# Shaping a minibinder against HypA

The target is the hydrogenase maturation factor HypA from Clostridia, possibly a single domain of it.

Target sequence: MHELSIAENILSIITGEAKKYNLKKIKEITVKAGELAGIVPENLIYCFEIISKGSIAEGAEIKIERVPLKVLCLDCGEEFVASLPNIQCVKCGSRNLKIVGGKEFFIESMEGE

Starting binder, 63 residues: NEIEEIIEILRAGDLSEEEAEELIQEMFRLIVRLEPRNGEEAARYFEILKELVPQEQLKAMQQ

Predicted starting complex, target first:
Amino acid sequence: MHELSIAENILSIITGEAKKYNLKKIKEITVKAGELAGIVPENLIYCFEIISKGSIAEGAEIKIERVPLKVLCLDCGEEFVASLPNIQCVKCGSRNLKIVGGKEFFIESMEGE
Amino acid sequence: NEIEEIIEILRAGDLSEEEAEELIQEMFRLIVRLEPRNGEEAARYFEILKELVPQEQLKAMQQ
């Protein structure tokens, strides 16, 4: 359901862009998806394959580039890439952290003819 | 508990963008602090946090 809605949005956007650039076929779509975006890549790809049938995007390859969780230590100022388990500042050990990256979700590029 | 209270407030949806961001950040810090004591519960709350983070609107790319 969530991925289906997203796939529909992607198709709408790239179809509109294809018309602006006079593309007759979309061959590849690159999406940046943050770790915190809650996207399951396999589900998104599957949903897109289904809804794109009969469109200029049918058969297009979807590449999902993950954006890692990036945090800022509020105690010492260190920025670092973090993942569960055991998130704490790599420099000072603090758990007083702020999310500064990993929430991104956007279409980075598309390729067509 | 504080994490559950934040979840309720975020789900109610009456917040400005700035207020929601502040609560997301506080929830994240609380989850990070919970993890050494209860990793399973922290992981569960982290999955909920991902659902509560506002998804950026997809934008058309300019060529």

Every structure and every verdict on binding here is a prediction from a computed interface, not a measurement.

## Helix 3 and the binder's tail

The first design carries two binder mutations, Gln55→Tyr and Gln62→Ile, and predicted binding stays about level. Gln55 hydrogen-bonds to HypA's His2, whereas the tyrosine rests against target His2, Ile6 and Phe105. Position 62, previously without a lasting partner, reaches target Glu17, Ile107, Ser109 and Met110, and new backbone hydrogen bonds form with target Ile107. These additions bring no clear benefit, so the starting binder remains the current lead.

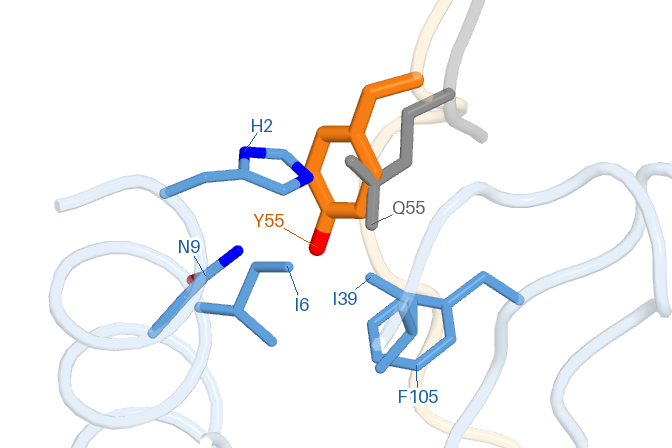
Gln55→Tyr, with the old side chain in gray, the new one in orange, and target residues including His2, Ile6 and Phe105 in blue. These views use one predicted model apiece and draw its polar contacts as dashes; the text follows the consensus of the predictions, so the two can differ.

Next comes Val53→Gln, and modelled binding is essentially unaffected. Both side chains lie against HypA's Lys103, a contact that evidently accommodates a polar residue. The binder's Phe46 loses touch with target Leu36, and the mutation is set aside.

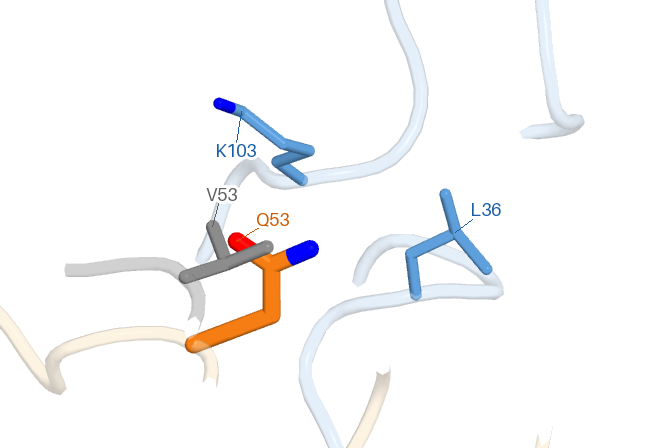
Val53→Gln beside target Leu36 and Lys103.

For binding HypA, Gln63→Leu is expected to put the design on par with the current lead. The terminal glutamine only grazes target Tyr21, while leucine settles against it. A contact at a potentially mobile chain end may be worth little, and Gln63 stays.

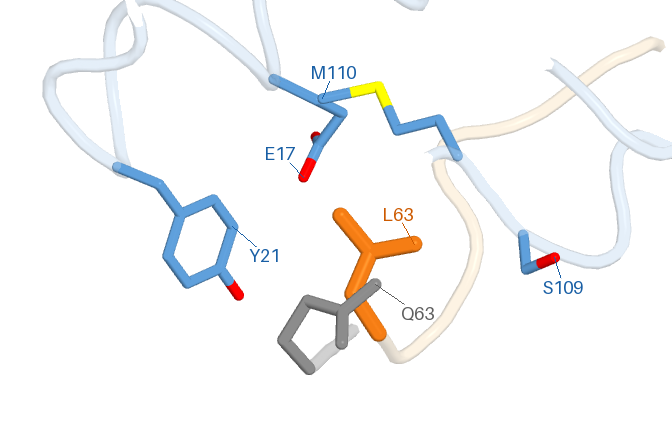
Gln63→Leu near target Glu17, Tyr21 and Met110.

## Helix 2 and its neighbors on helix 3

Arg29→Tyr with Glu56→Asp appears to impair predicted binding. Arg29, on helix 2, leans on HypA's Leu97 and hydrogen-bonds to its backbone, but tyrosine merely brushes target Asn96. On helix 3, the shorter aspartate gives up Glu56's faint contacts with target residues 103 to 105. Losing arginine's long, flexible hydrogen-bond donor is a plausible cause, though the pairing prevents firm blame. Neither mutation is kept.

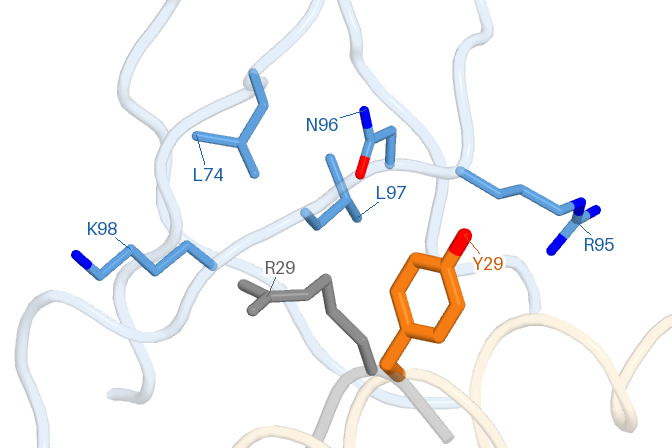
Arg29→Tyr facing target Asn96, Leu97 and Lys98.

With Glu35→Met and Val53→Ile, predicted binding moves upward. Glu35 touches HypA's Pro85 and hydrogen-bonds to the backbone of its Asn86 and Ile87. Methionine instead lies along target Leu84, Asn86 and Ile87. Isoleucine, one carbon larger than valine, keeps target Lys103 and adds Leu36, while the binder's Glu56 engages target Glu104 and the Phe105 backbone.

Covering more nonpolar surface may outweigh the lost hydrogen bonds, although neither mutation can be credited alone. Both are carried forward in the new current lead.

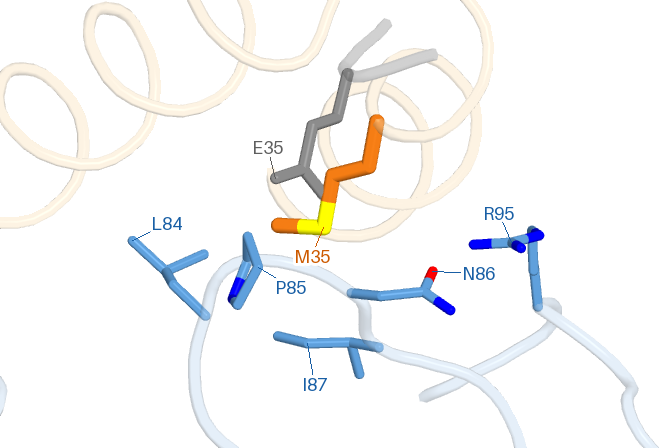
Glu35→Met alongside target Leu84, Pro85, Asn86 and Ile87.

Here Glu21→Asp is examined, and computed binding hardly changes. Aspartate is shorter but still forms the salt bridge to HypA's Lys103, suggesting that either acid has enough reach. The current lead retains Glu21.

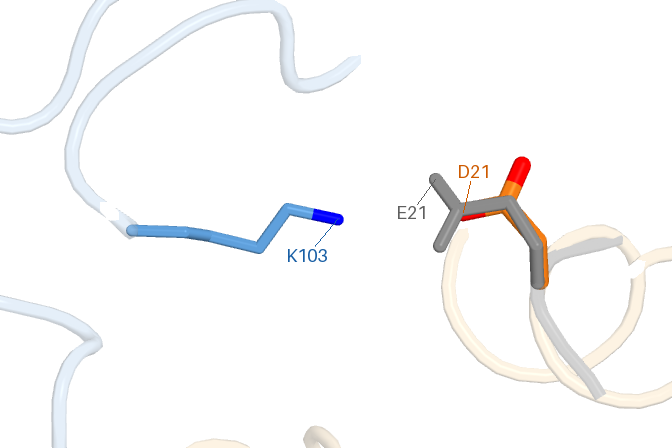
Glu21→Asp opposite target Lys103.

## The far end of helix 3

Glu56→Arg with Gln62→Tyr gives a design predicted to roughly match the current lead. Glu56's contacts with target Glu104 and Phe105 disappear, as does Gln62's with target Phe106, and neither replacement finds a stable partner. The binder's Met61 also leaves target Ser109 and Met110. These contacts seem dispensable, and the pair is not adopted.

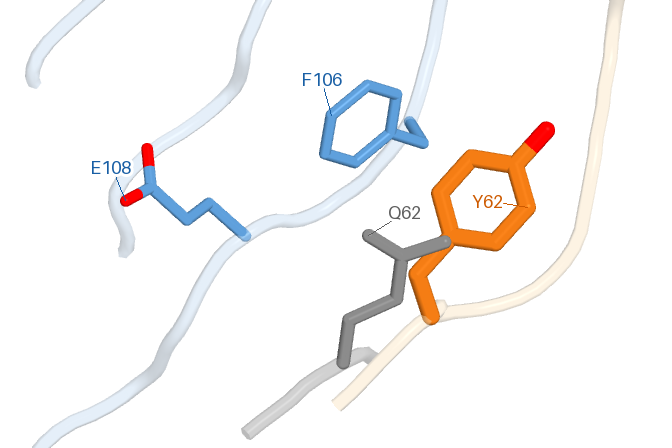
Gln62→Tyr near target Phe106 and Glu108.

Met61→Leu seems to have no real effect on modelled binding. Leucine meets the same target residues as methionine: Glu17, Ile107, Ser109 and Met110. One medium-sized hydrophobic side chain apparently stands in for the other, and Met61 stays.

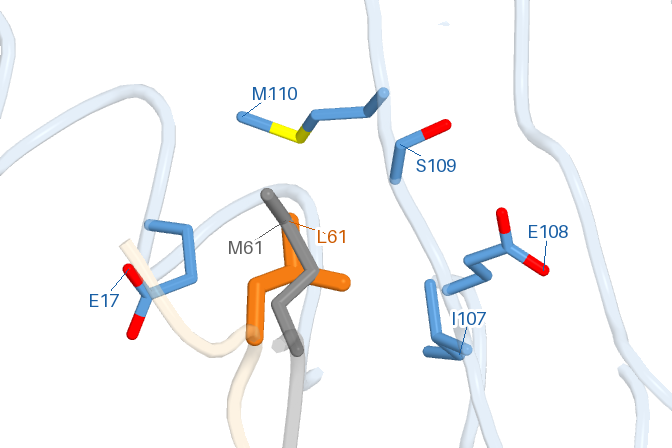
Met61→Leu among target Glu17, Ile107, Ser109 and Met110.

## The binding face of helix 2

For Gln25→Leu with Met35→Phe, the predicted direction is sharply downward. In the current lead, Gln25 lies against HypA's Lys98 and Ile99 and hydrogen-bonds to the latter's backbone, while Met35 fits along the target loop around Ile87. The mutated binder cannot be placed reliably, so its contacts are unknown. Leucine cannot make that side-chain hydrogen bond, and a rigid ring may crowd the loop, so either could be responsible. Both are dropped.

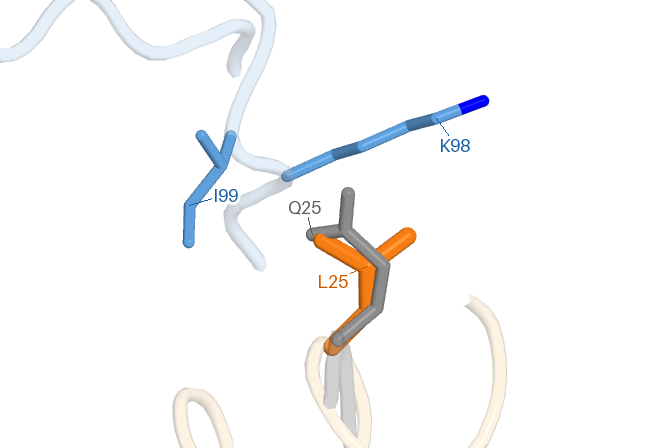
Gln25→Leu, laid onto the earlier design's pose, beside target Lys98 and Ile99.

## Helix 3 around HypA's Phe105

The next design tests Lys59→Ile, and predicted binding is about the same. Lysine skims target Phe105, Phe106 and Ile107, and isoleucine only skims the latter two. The new hydrophobic group probably buries too little surface to matter, and it is not kept.

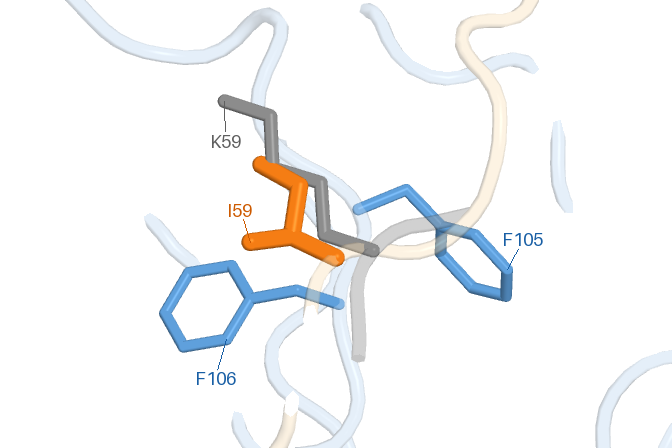
Lys59→Ile near target Phe105 and Phe106.

In computed binding, Lys59→Met leaves the design level with the current lead. Methionine makes only glancing contact with target Ile13 and Ile107, which again suggests a position on the rim of the interface. Lys59 remains.

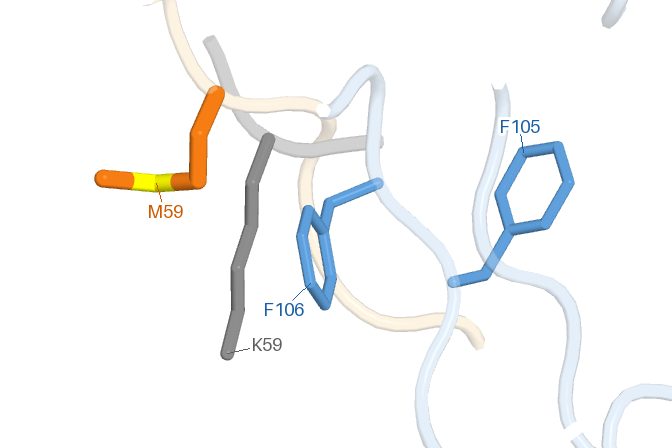
Lys59→Met near target Phe105 and Phe106.

Pro54→Met is predicted to improve binding. Proline has no lasting target contact, whereas methionine reaches a nonpolar cluster formed by HypA's Ile6, Ala37, Ile39 and Phe105. A flexible hydrophobic side chain suits such a patch, and removing proline may also let helix 3 take a more regular shape.

The binder's pose shifts as well. Its Gln57 now touches target Phe105 and hydrogen-bonds to the Lys103 backbone, and its Met35 meets target Pro85. Helix 2 gives up contacts with target Leu69, Asn96 and Lys98. The gain belongs to this single mutation, though it may come partly through the repositioning. This design becomes the current lead.

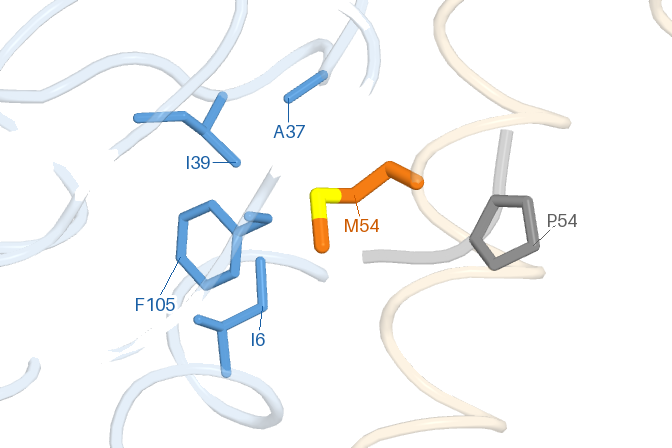
Pro54→Met with target Ile6, Ala37, Ile39 and Phe105, the old binder laid onto the new pose.

Gln57→Asn moves predicted binding neither up nor down to any clear degree. The shorter amide preserves both the hydrogen bond to HypA's Lys103 backbone and the contact with its Phe105, which likely explains the tie. Gln57 stays.

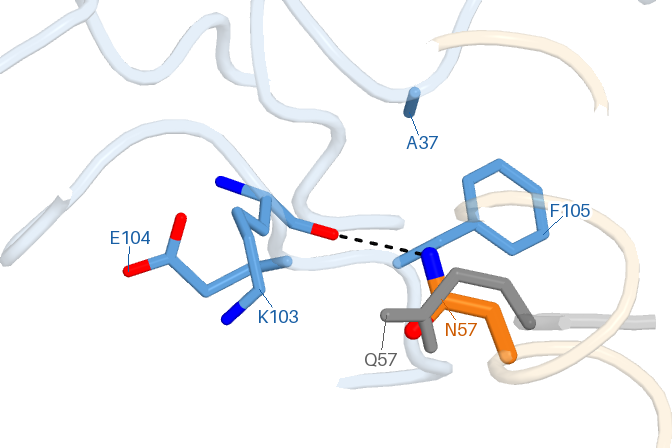
Gln57→Asn beside target Lys103, Glu104 and Phe105.

## The aromatic residues in the middle of the interface

Here Phe46→Trp is paired with Gln57→Asn, and modelled binding is largely unaffected. Phe46 rests on target Leu84 and Pro85, while the larger tryptophan spans target Leu36, Leu69, Leu84 and Ile87. Asn57 again preserves glutamine's contacts. The binder's Phe28 loses target Ile87, so the bigger ring may redistribute packing more than strengthen it. The current lead is unchanged.

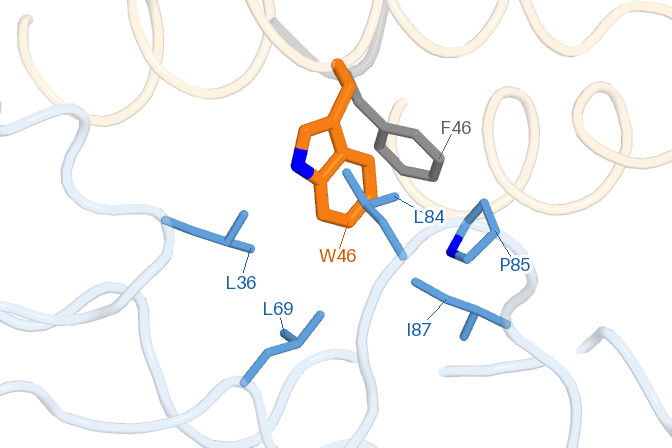
Phe46→Trp among target Leu36, Leu69, Leu84, Pro85 and Ile87.

Phe28→Pro with Phe46→Tyr is expected to make the binder far inferior to the current lead. Phe28 normally nestles among HypA's Val71, Ile87, Leu97 and Ile99, and Phe46 covers target Leu84 and Pro85. No dependable bound arrangement emerges for the variant. Proline removes a large hydrophobic ring and may distort helix 2, while tyrosine brings a hydroxyl to a nonpolar area. Proline is the likelier culprit, but neither is tested alone, and both are discarded.

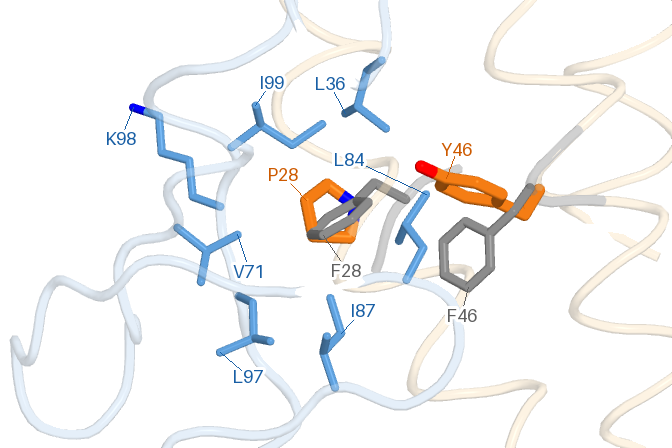
Phe28→Pro and Phe46→Tyr, laid onto the earlier design's pose, with target Val71, Leu84, Ile87, Leu97 and Ile99.

## Along HypA's first helix and the strand at Ile99

Met54→Arg with Gln57→Arg appears to weaken computed binding. Arg54 keeps target Ile6, touches His2 and Gly38, and forms a salt bridge with HypA's Glu3, but it abandons target Ala37, Ile39 and Phe105. Arg57 stays against target Phe105 without the hydrogen bond to the Lys103 backbone. The new charge pair seemingly cannot repay these combined losses, and neither arginine is kept.

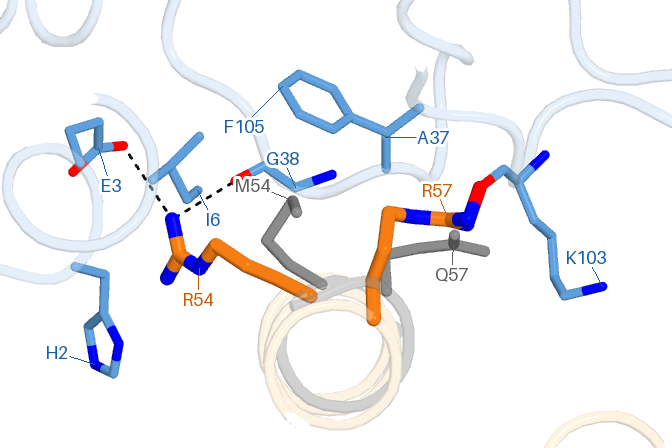
Met54→Arg and Gln57→Arg near target Glu3, Ile6, Lys103 and Phe105.

Under Gln25→Met and Phe46→Val, predicted binding heads downward. Methionine touches target Lys98 and Ile99 but lacks glutamine's hydrogen bond to the Ile99 backbone. The small valine holds target Leu84 and loses Pro85, and the binder's Arg29 slips off target Leu97. Both designs that replace Gln25 fare worse, hinting that its hydrogen bond matters, though each carries a second mutation. The current lead stands.

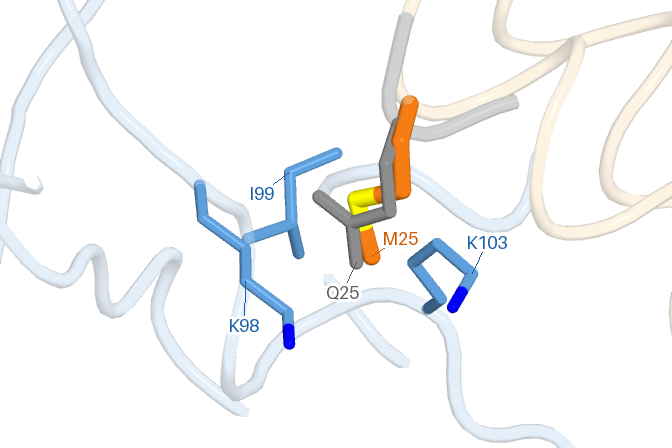
Gln25→Met beside target Lys98, Ile99 and Lys103.

When Gln62→Asn is examined, modelled binding is little altered. Glutamine only brushes HypA's Asn9, whereas asparagine hydrogen-bonds to it, and the binder's Met61 loses its own contact with that residue. The two effects may cancel, and Gln62 is retained.

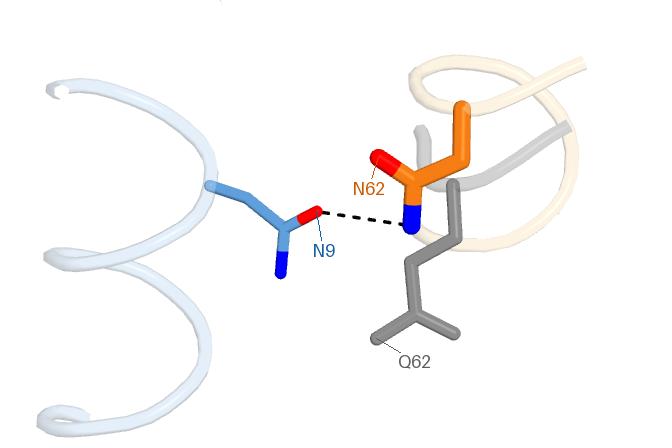
Gln62→Asn opposite target Asn9.

## Beside HypA's Leu36 loop

For binding HypA, Lys50→Val is predicted to make the design inferior to the current lead. Both side chains sit against target Leu36. Elsewhere, the binder's Met35 trades target Pro85 for Ile87, its Phe46 gains target Leu36, and its Arg29 hydrogen-bonds to the target's Leu97 backbone. These contacts do not explain the decline, though valine's weaker preference for helices could contribute. Lys50 stays.

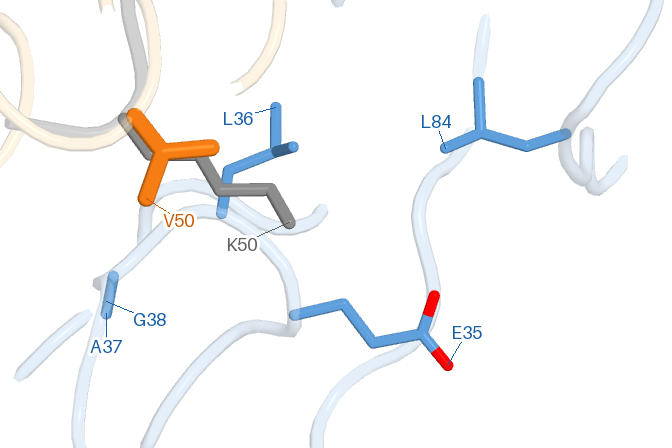
Lys50→Val near target Leu36, Gly38 and Leu84.

## What HypA wants from a binder

The best design overall carries Glu35→Met, Val53→Ile and Pro54→Met. It is predicted to bind far better than the starting binder, and its interface is modelled with confidence.

Final sequence: NEIEEIIEILRAGDLSEEEAEELIQEMFRLIVRLMPRNGEEAARYFEILKELIMQEQLKAMQQ

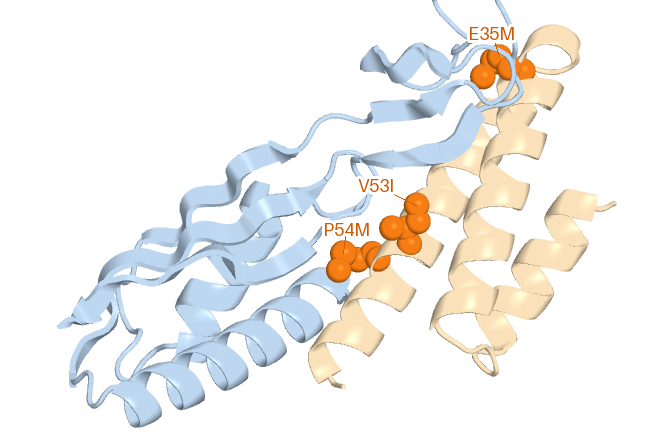
The final complex, with HypA in pale blue, the binder in pale orange, and its mutated side chains Met35, Ile53 and Met54 as orange spheres.

The predictions favor hydrophobic side chains that reach HypA's nonpolar patches. The clearest case is methionine at binder position 54, against target Ile6, Ala37, Ile39 and Phe105. Met35 and Ile53 are favored as a pair, covering the target's Pro85 loop and Leu36 respectively. The binder's Phe28 occupies the patch around target Val71 and Ile99, and position 46 accepts phenylalanine or tryptophan beside target Leu84.

Around this packing, the favored designs keep specific polar contacts: an acid at binder position 21 for target Lys103, glutamine at 25 for the target's Ile99 backbone, and glutamine or asparagine at 57 for its Lys103 backbone. They also retain the binder's Arg29 and Lys50. The mutations tried at 55, 59 and 61 to 63 make little difference, though most were assessed before the pose shifted.

The predictions argue against valine at binder position 50. With less certainty, because these mutations come in pairs, they also disfavor proline at 28, nonpolar replacements at 25, tyrosine at 29, phenylalanine at 35, valine or tyrosine at 46, and arginines at 54 and 57. Overall, they reward filling the target's hydrophobic patches while preserving the binder's helices and the polar contacts beside them.